# A Helical Minibinder for a Mizugakiibacter Anti-Sigma Factor Antagonist

## The starting interface

The starting design is an 88-residue minibinder that lays two helices against an anti-sigma factor antagonist from Mizugakiibacter. All structures and binding outcomes described here come from computation, with nothing measured experimentally.

Target sequence: MALDIQTAADAQGRCRIVLRGMLDAGTSPRLDQELERVLRDGAPRALVFDLAGLEYVSSAGLRVLFKARRAMQQHGAPLLMVGPQPQVRKVFEIVRATPLDEIFASTEELDRYLDTIQRRMLDAGDEDD

Starting design: GMKEKIEAFVDLMVFLVIQDANEVSEEENREIMDDLFEILFEDFAKAYKLTKEEAEEFKEEIRRKGEENEEFKKHVDRHIEIIDEYMQ

Computed backbone of the complex, before any changes:
Amino acid sequence: MALDIQTAADAQGRCRIVLRGMLDAGTSPRLDQELERVLRDGAPRALVFDLAGLEYVSSAGLRVLFKARRAMQQHGAPLLMVGPQPQVRKVFEIVRATPLDEIFASTEELDRYLDTIQRRMLDAGDEDD
Amino acid sequence: GMKEKIEAFVDLMVFLVIQDANEVSEEENREIMDDLFEILFEDFAKAYKLTKEEAEEFKEEIRRKGEENEEFKKHVDRHIEIIDEYMQ
């Protein structure tokens, strides 16, 4: 089963990676390479994994996802998840690798969260200046 | 509580070991599982400020599950070593 990876950056410096198919030992090197590319010039302001189309993840795949989380933490930027299937969501809940408030059920929910944070940053900046 | 979190963590590791047992060579699988366990355990231990007593409970759970599952048993010694190295 193949893995489809689609990466896009937005005007706010956030990076979104959409995964479809199977993330396993055979396909995870492709995601590793994409993450190296994404982080080459510094971490994005946020990294979003859209996992709704991810039908399977093995331990090799989880290793890549959690390595990405650690890399984002080291840069002081959030890693956010959208629509993980139960297996992936349960892993994060069990090990507390990502706070529950960083896992979103849909793209619409995530977009509202990001818009809210952007508005708060603008309001806080105006007040502090 | 903490006992439930430890049991859930170890149950996850056993599940992953069983799920992936034949996807790659035994050597490659060991490397993947060792790396994954180390990443996840260290994040868990840091987030919950795991005590030495709780680390002993963690190791006891790992040993117990290793006696229940031959595939997971192959990983027990290395996982215990990772815990011991972190808790020093």

The binder's first helix sets Ala8, Phe9, Leu12 and Leu16 against a hydrophobic surface formed by target Leu62, Val91, Ile94 and Val95. Further along, its Gln19 and Asp20 hydrogen-bond to the target segment from Tyr56 to Ser59. The second helix adds Leu36, Leu40 and Phe44 to the hydrophobic interface, while its Asp35, Glu42 and Asp43 form salt bridges with target arginines.

Each round makes one mutation in the parent, the best design so far, and is judged against it.

## The hydrophobic centre and the Tyr56–Ser59 segment

The first round, Leu40Ala, yields a poorer predicted binder. Alanine still touches target Phe66 and Val95, but its methyl group probably fills the space less completely than leucine does. Elsewhere, binder Asp20 loses its hydrogen bond to the backbone of target Ser59.

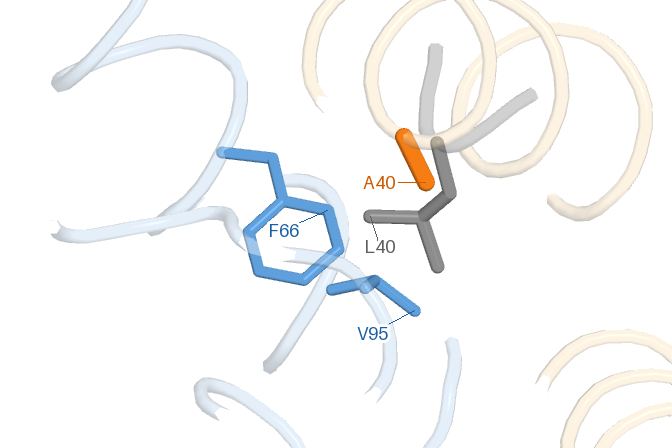
Leu40Ala beside target Phe66 and Val95, with the old side chain in gray, the new one in orange and target residues in blue. The close-ups each come from a single predicted structure, whose polar contacts are dashed; some don't hold up in repeat predictions, and the text doesn't count them.

Asp20Trp makes a far poorer predicted binder. The aspartate lies against target Ser58 and hydrogen-bonds to both the side chain and backbone of Ser59. The tryptophan variant cannot be placed on the target with confidence, plausibly because a bulky indole cannot replace a compact hydrogen-bond acceptor.

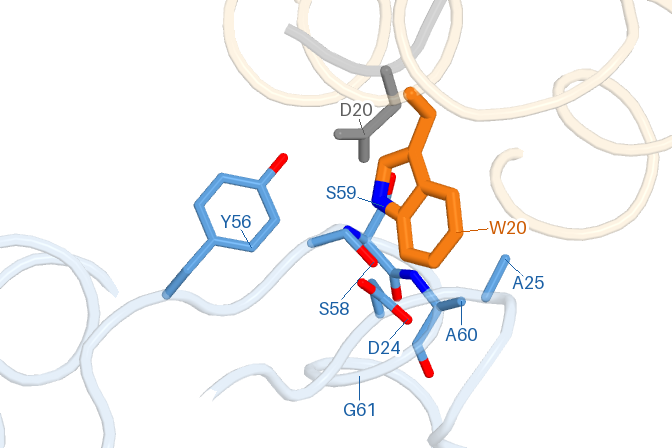
Asp20Trp, laid onto the parent's pose, near target Tyr56, Ser58, Ser59 and Ala60.

With Asp20Val, the design is again a far poorer predicted binder. Valine touches target Ser59, but its side chain cannot hydrogen-bond, and the salt bridge from binder Asp43 to target Arg70 also disappears. Since a small replacement fares badly too, the loss of the carboxylate is the likely common cause.

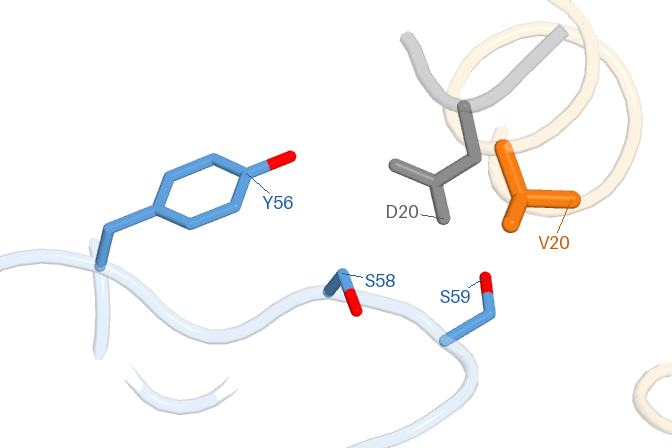
Asp20Val with target Tyr56, Ser58 and Ser59.

Gln19Arg produces a better predicted binder and becomes the parent. Like glutamine, arginine rests against target Tyr56 and hydrogen-bonds to it and to the backbone of Val57. Binder Glu23 gains contact with target Ala25, though it also approaches the like-charged Asp24. A long hydrogen-bond donor suits an exposed stretch of backbone, but the contacts do not clearly explain arginine's advantage.

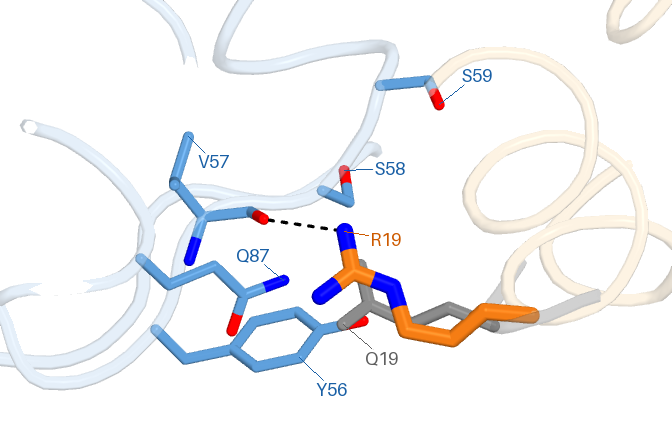
Gln19Arg with target Tyr56, Val57, Ser58 and Ser59.

## Along the second helix

Tyr48Phe is neither a better nor a poorer predicted binder, so the parent stands. The ring stays against target Arg96 while the hydrogen bond to it is lost, suggesting that the hydroxyl contributes little.

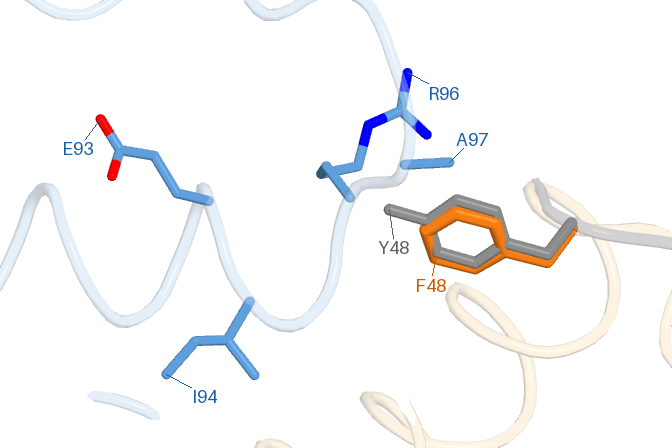
Tyr48Phe with target Ile94, Arg96 and Ala97.

A far poorer predicted binder results from Leu36Gln. The leucine sits against target Ser59 and Leu62, whereas the glutamine variant has no reliable modelled position on the target. Burying an amide here probably costs its hydrogen bonds to water without supplying new partners.

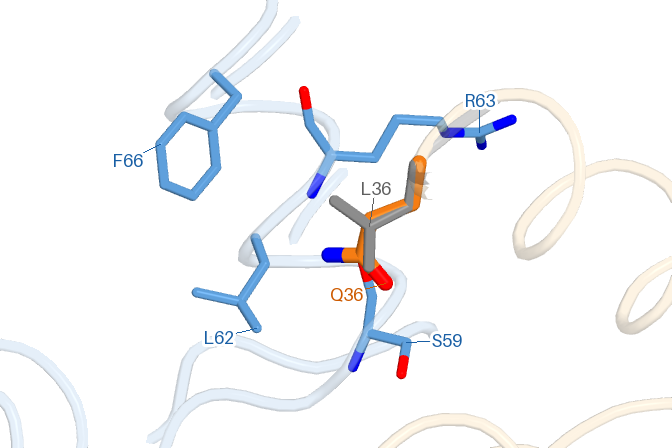
Leu36Gln, laid onto the parent's pose, among target Ser59, Leu62, Arg63 and Phe66.

Glu42Tyr gives a comparable predicted binder and is not retained. The salt bridge to target Arg70 gives way to a glancing contact, so this ion pair appears dispensable, as solvent-exposed ones often are.

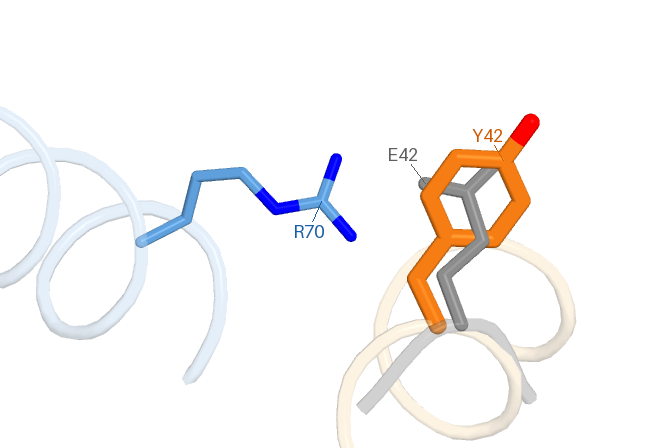
Glu42Tyr beside target Arg70.

Asp43Phe is a better predicted binder and is carried forward alongside Arg19. In the parent, the aspartate no longer makes its original salt bridges to target Arg69 and Arg70, and only rests against Ala97. Phenylalanine reaches target Phe66, Arg69, Arg70, Gln73, Val95 and Ala97, while binder Leu40 gains contact with target Val91. The ring seems to fill a recess lined by nonpolar residues and the aliphatic stems of polar ones. A site flanked by arginines can therefore suit an aromatic group better than an acid.

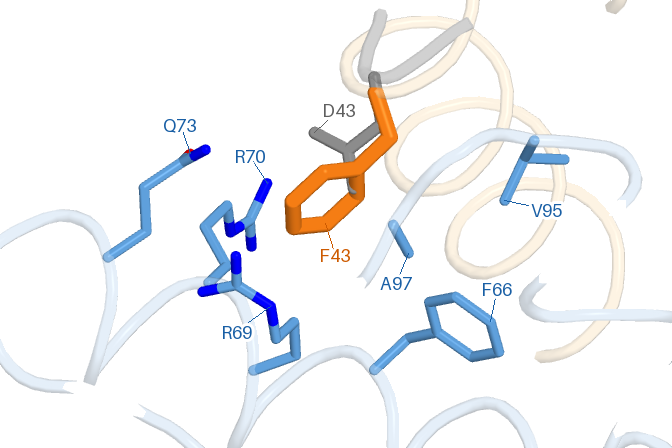
Asp43Phe among target Phe66, Arg69, Arg70, Gln73, Val95 and Ala97.

Met33Leu leaves the design a similar predicted binder, and methionine stays. Leucine turns a faint contact with target Ser59 into a fuller one, without evident benefit.

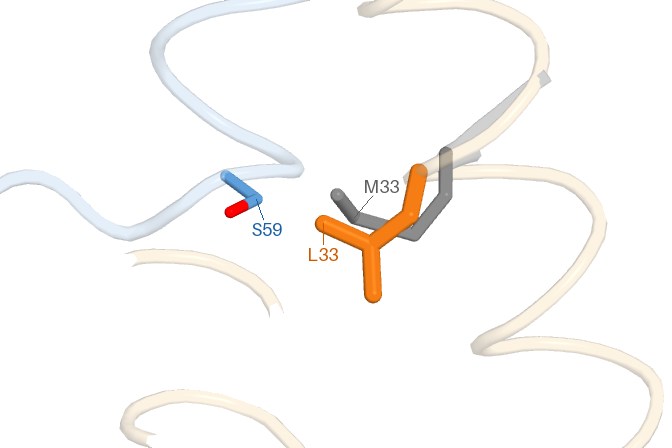
Met33Leu beside target Ser59.

## The first helix and the Arg63 flank

Arg19Phe is a poorer predicted binder. In the current parent, the arginine lies along target Tyr56 and hydrogen-bonds to the backbone of Val57. Phenylalanine preserves the tyrosine contact but has no donor for the backbone, which suggests that covering Tyr56 is not enough.

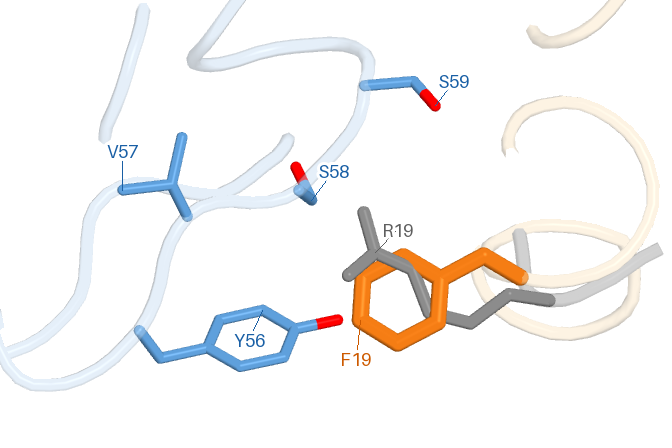
Arg19Phe with target Tyr56, Val57, Ser58 and Ser59.

Glu31Gln makes an essentially equivalent predicted binder and is set aside. Both side chains merely graze target Arg63, consistent with a peripheral position where charge matters little.

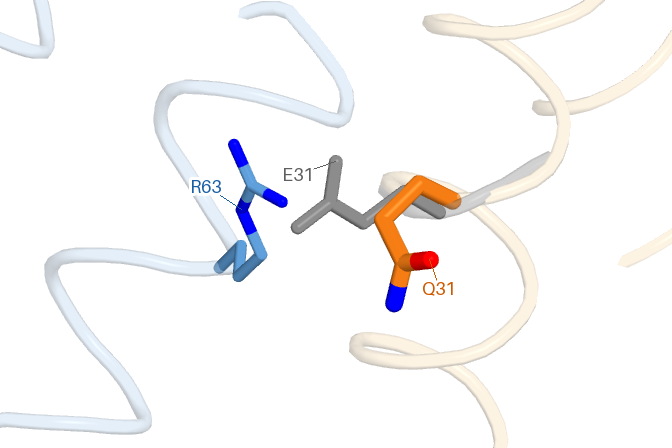
Glu31Gln beside target Arg63.

With Phe9Glu, the design becomes a poorer predicted binder. Phenylalanine covers target Ile94 and Val95, whereas glutamate only brushes these residues and Ala97. Binder Leu12 and Leu40 also lose contact with target Val91, and binder Phe43 with target Val95. A charged group at this nonpolar patch appears to loosen the surrounding packing.

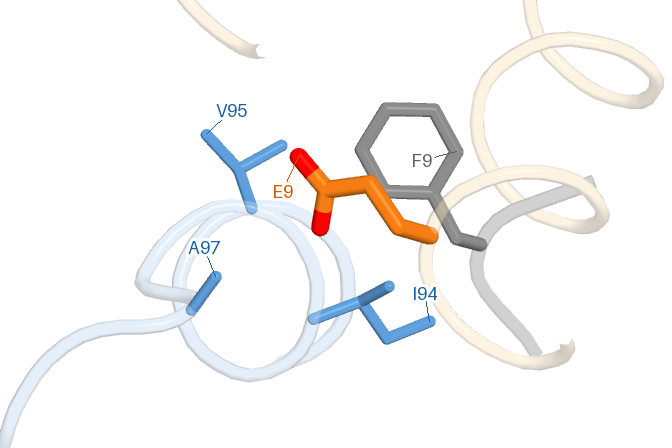
Phe9Glu with target Ile94, Val95 and Ala97.

Arg19Met also yields a poorer predicted binder. Methionine lies against target Ser58 and Ser59, giving up both the Tyr56 contact and the hydrogen bond to Val57. Binder Asp20 gains hydrogen bonds to target Ser58 and Ala60 but loses one to Tyr56. Methionine and phenylalanine both lack a side-chain donor, supporting the inference that the bond to the Val57 backbone matters.

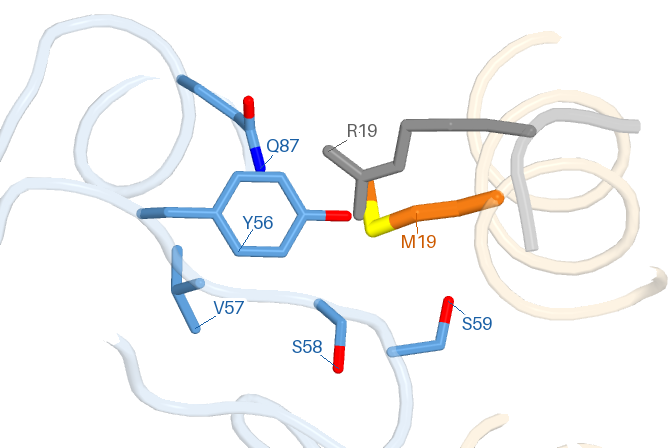
Arg19Met with target Tyr56, Val57, Ser58 and Ser59.

Leu16Phe is about level with the parent as a predicted binder, so leucine remains. The ring keeps the contact with target Leu62 and extends to Gln87 and Val91. The site evidently has room for a larger hydrophobic group, although the added contact brings no clear gain.

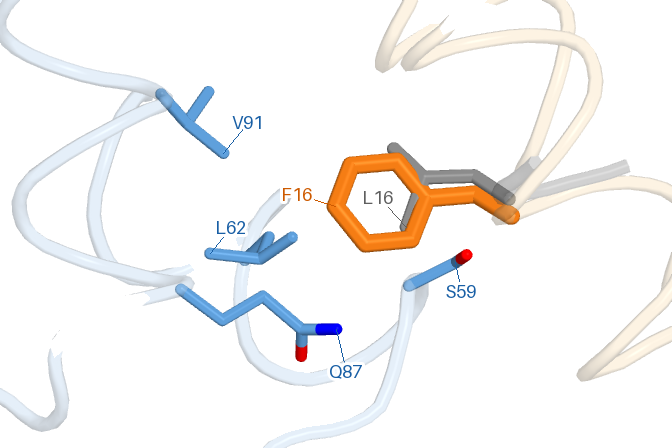
Leu16Phe with target Ser59, Leu62, Gln87 and Val91.

## The Arg70 flank and the binder's loop

Ile39Val gives a comparable predicted binder and is not adopted. The shorter side chain no longer reaches target Lys67 but still meets Phe66 and Arg70, which seems sufficient.

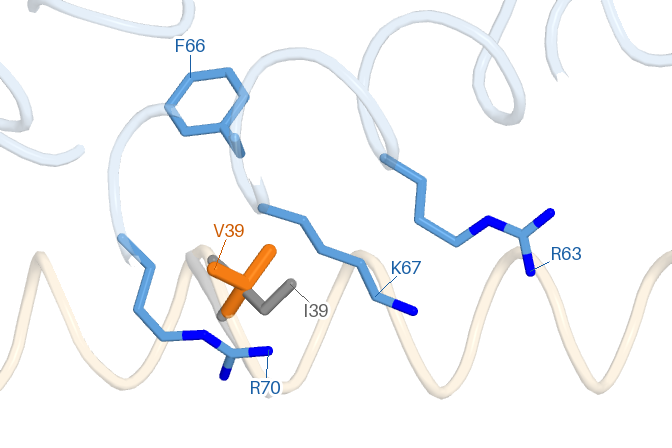
Ile39Val with target Arg63, Phe66, Lys67 and Arg70.

Glu42Gln, too, is no better or poorer a predicted binder, and the parent is kept. A neutral hydrogen bond to target Arg70 replaces the salt bridge. Together with the tyrosine variant, this suggests that the position does not need a charge.

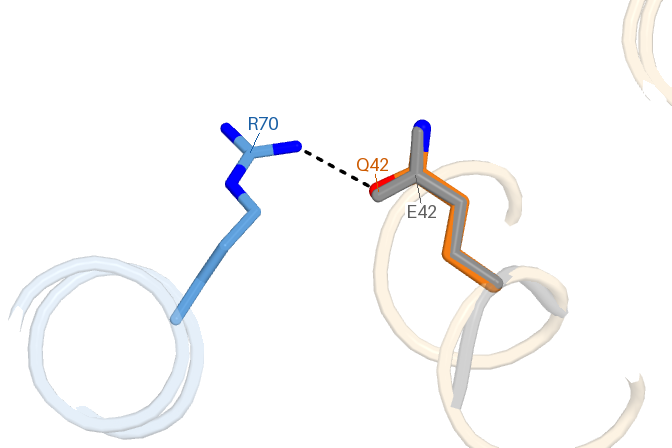
Glu42Gln beside target Arg70.

After Glu23Ser, the design remains a similar predicted binder, and the mutation is dropped. The glutamate in the binder's loop touches target Ala25 and hydrogen-bonds to its backbone and to Ser58, but lies near the negatively charged Asp24. Serine makes no persistent target contact. The lost bonds may be offset by relief of repulsion, or both effects may be small.

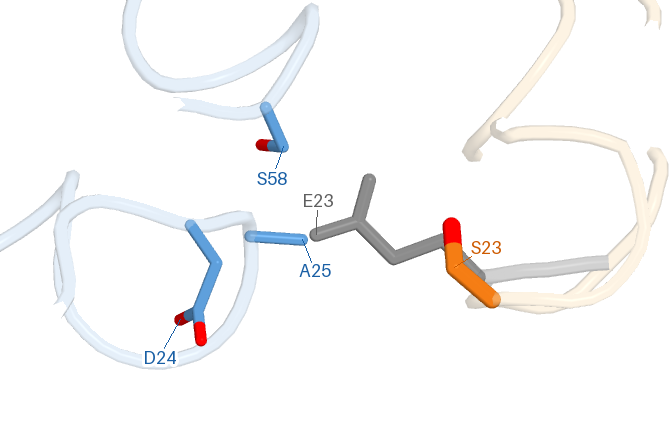
Glu23Ser with target Asp24, Ala25 and Ser58.

## The resulting design

The best design carries Gln19Arg and Asp43Phe. It is a far better predicted binder than the starting design, and its interface is modelled with confidence.

Final design: GMKEKIEAFVDLMVFLVIRDANEVSEEENREIMDDLFEILFEFFAKAYKLTKEEAEEFKEEIRRKGEENEEFKKHVDRHIEIIDEYMQ

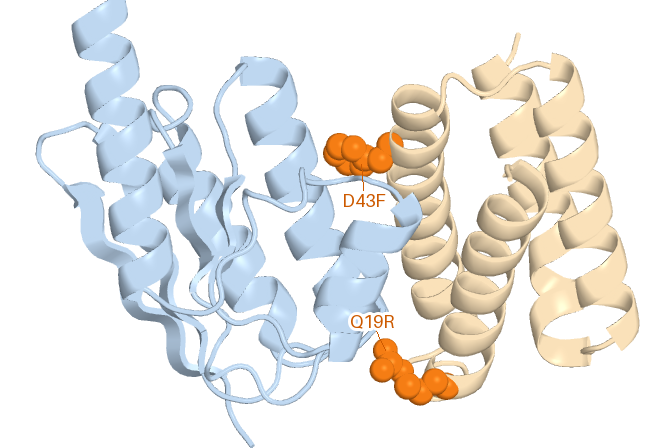
The final complex, with the target in pale blue, the binder in pale orange and the side chains changed from the start, Arg19 and Phe43, as orange spheres.

## What the target asks of a binder

The predictions favor continuous hydrophobic cover over target Leu62, Phe66, Val91, Ile94 and Val95. Binder Phe9, Leu36 and Leu40 are central to it, and position 16 accepts either leucine or phenylalanine. An aromatic ring at binder position 43 extends this cover toward target Arg69, Arg70 and Ala97. Binder Leu12, Ile32, Asp35 and Phe44 also contact the target, but their importance is untested.

At the target's Tyr56–Ser59 segment, the predictions favor specific polar partners: aspartate at binder position 20 to hydrogen-bond with Ser59, and a long donor at position 19, preferably arginine, to reach the Val57 backbone. Binder positions 23, 31, 33, 39, 42 and 48 tolerate the substitutions tried.

The changes to avoid, on these predictions, are polar or charged side chains at binder positions 9 and 36, truncation of Leu40, and hydrophobic replacements at positions 19 and 20.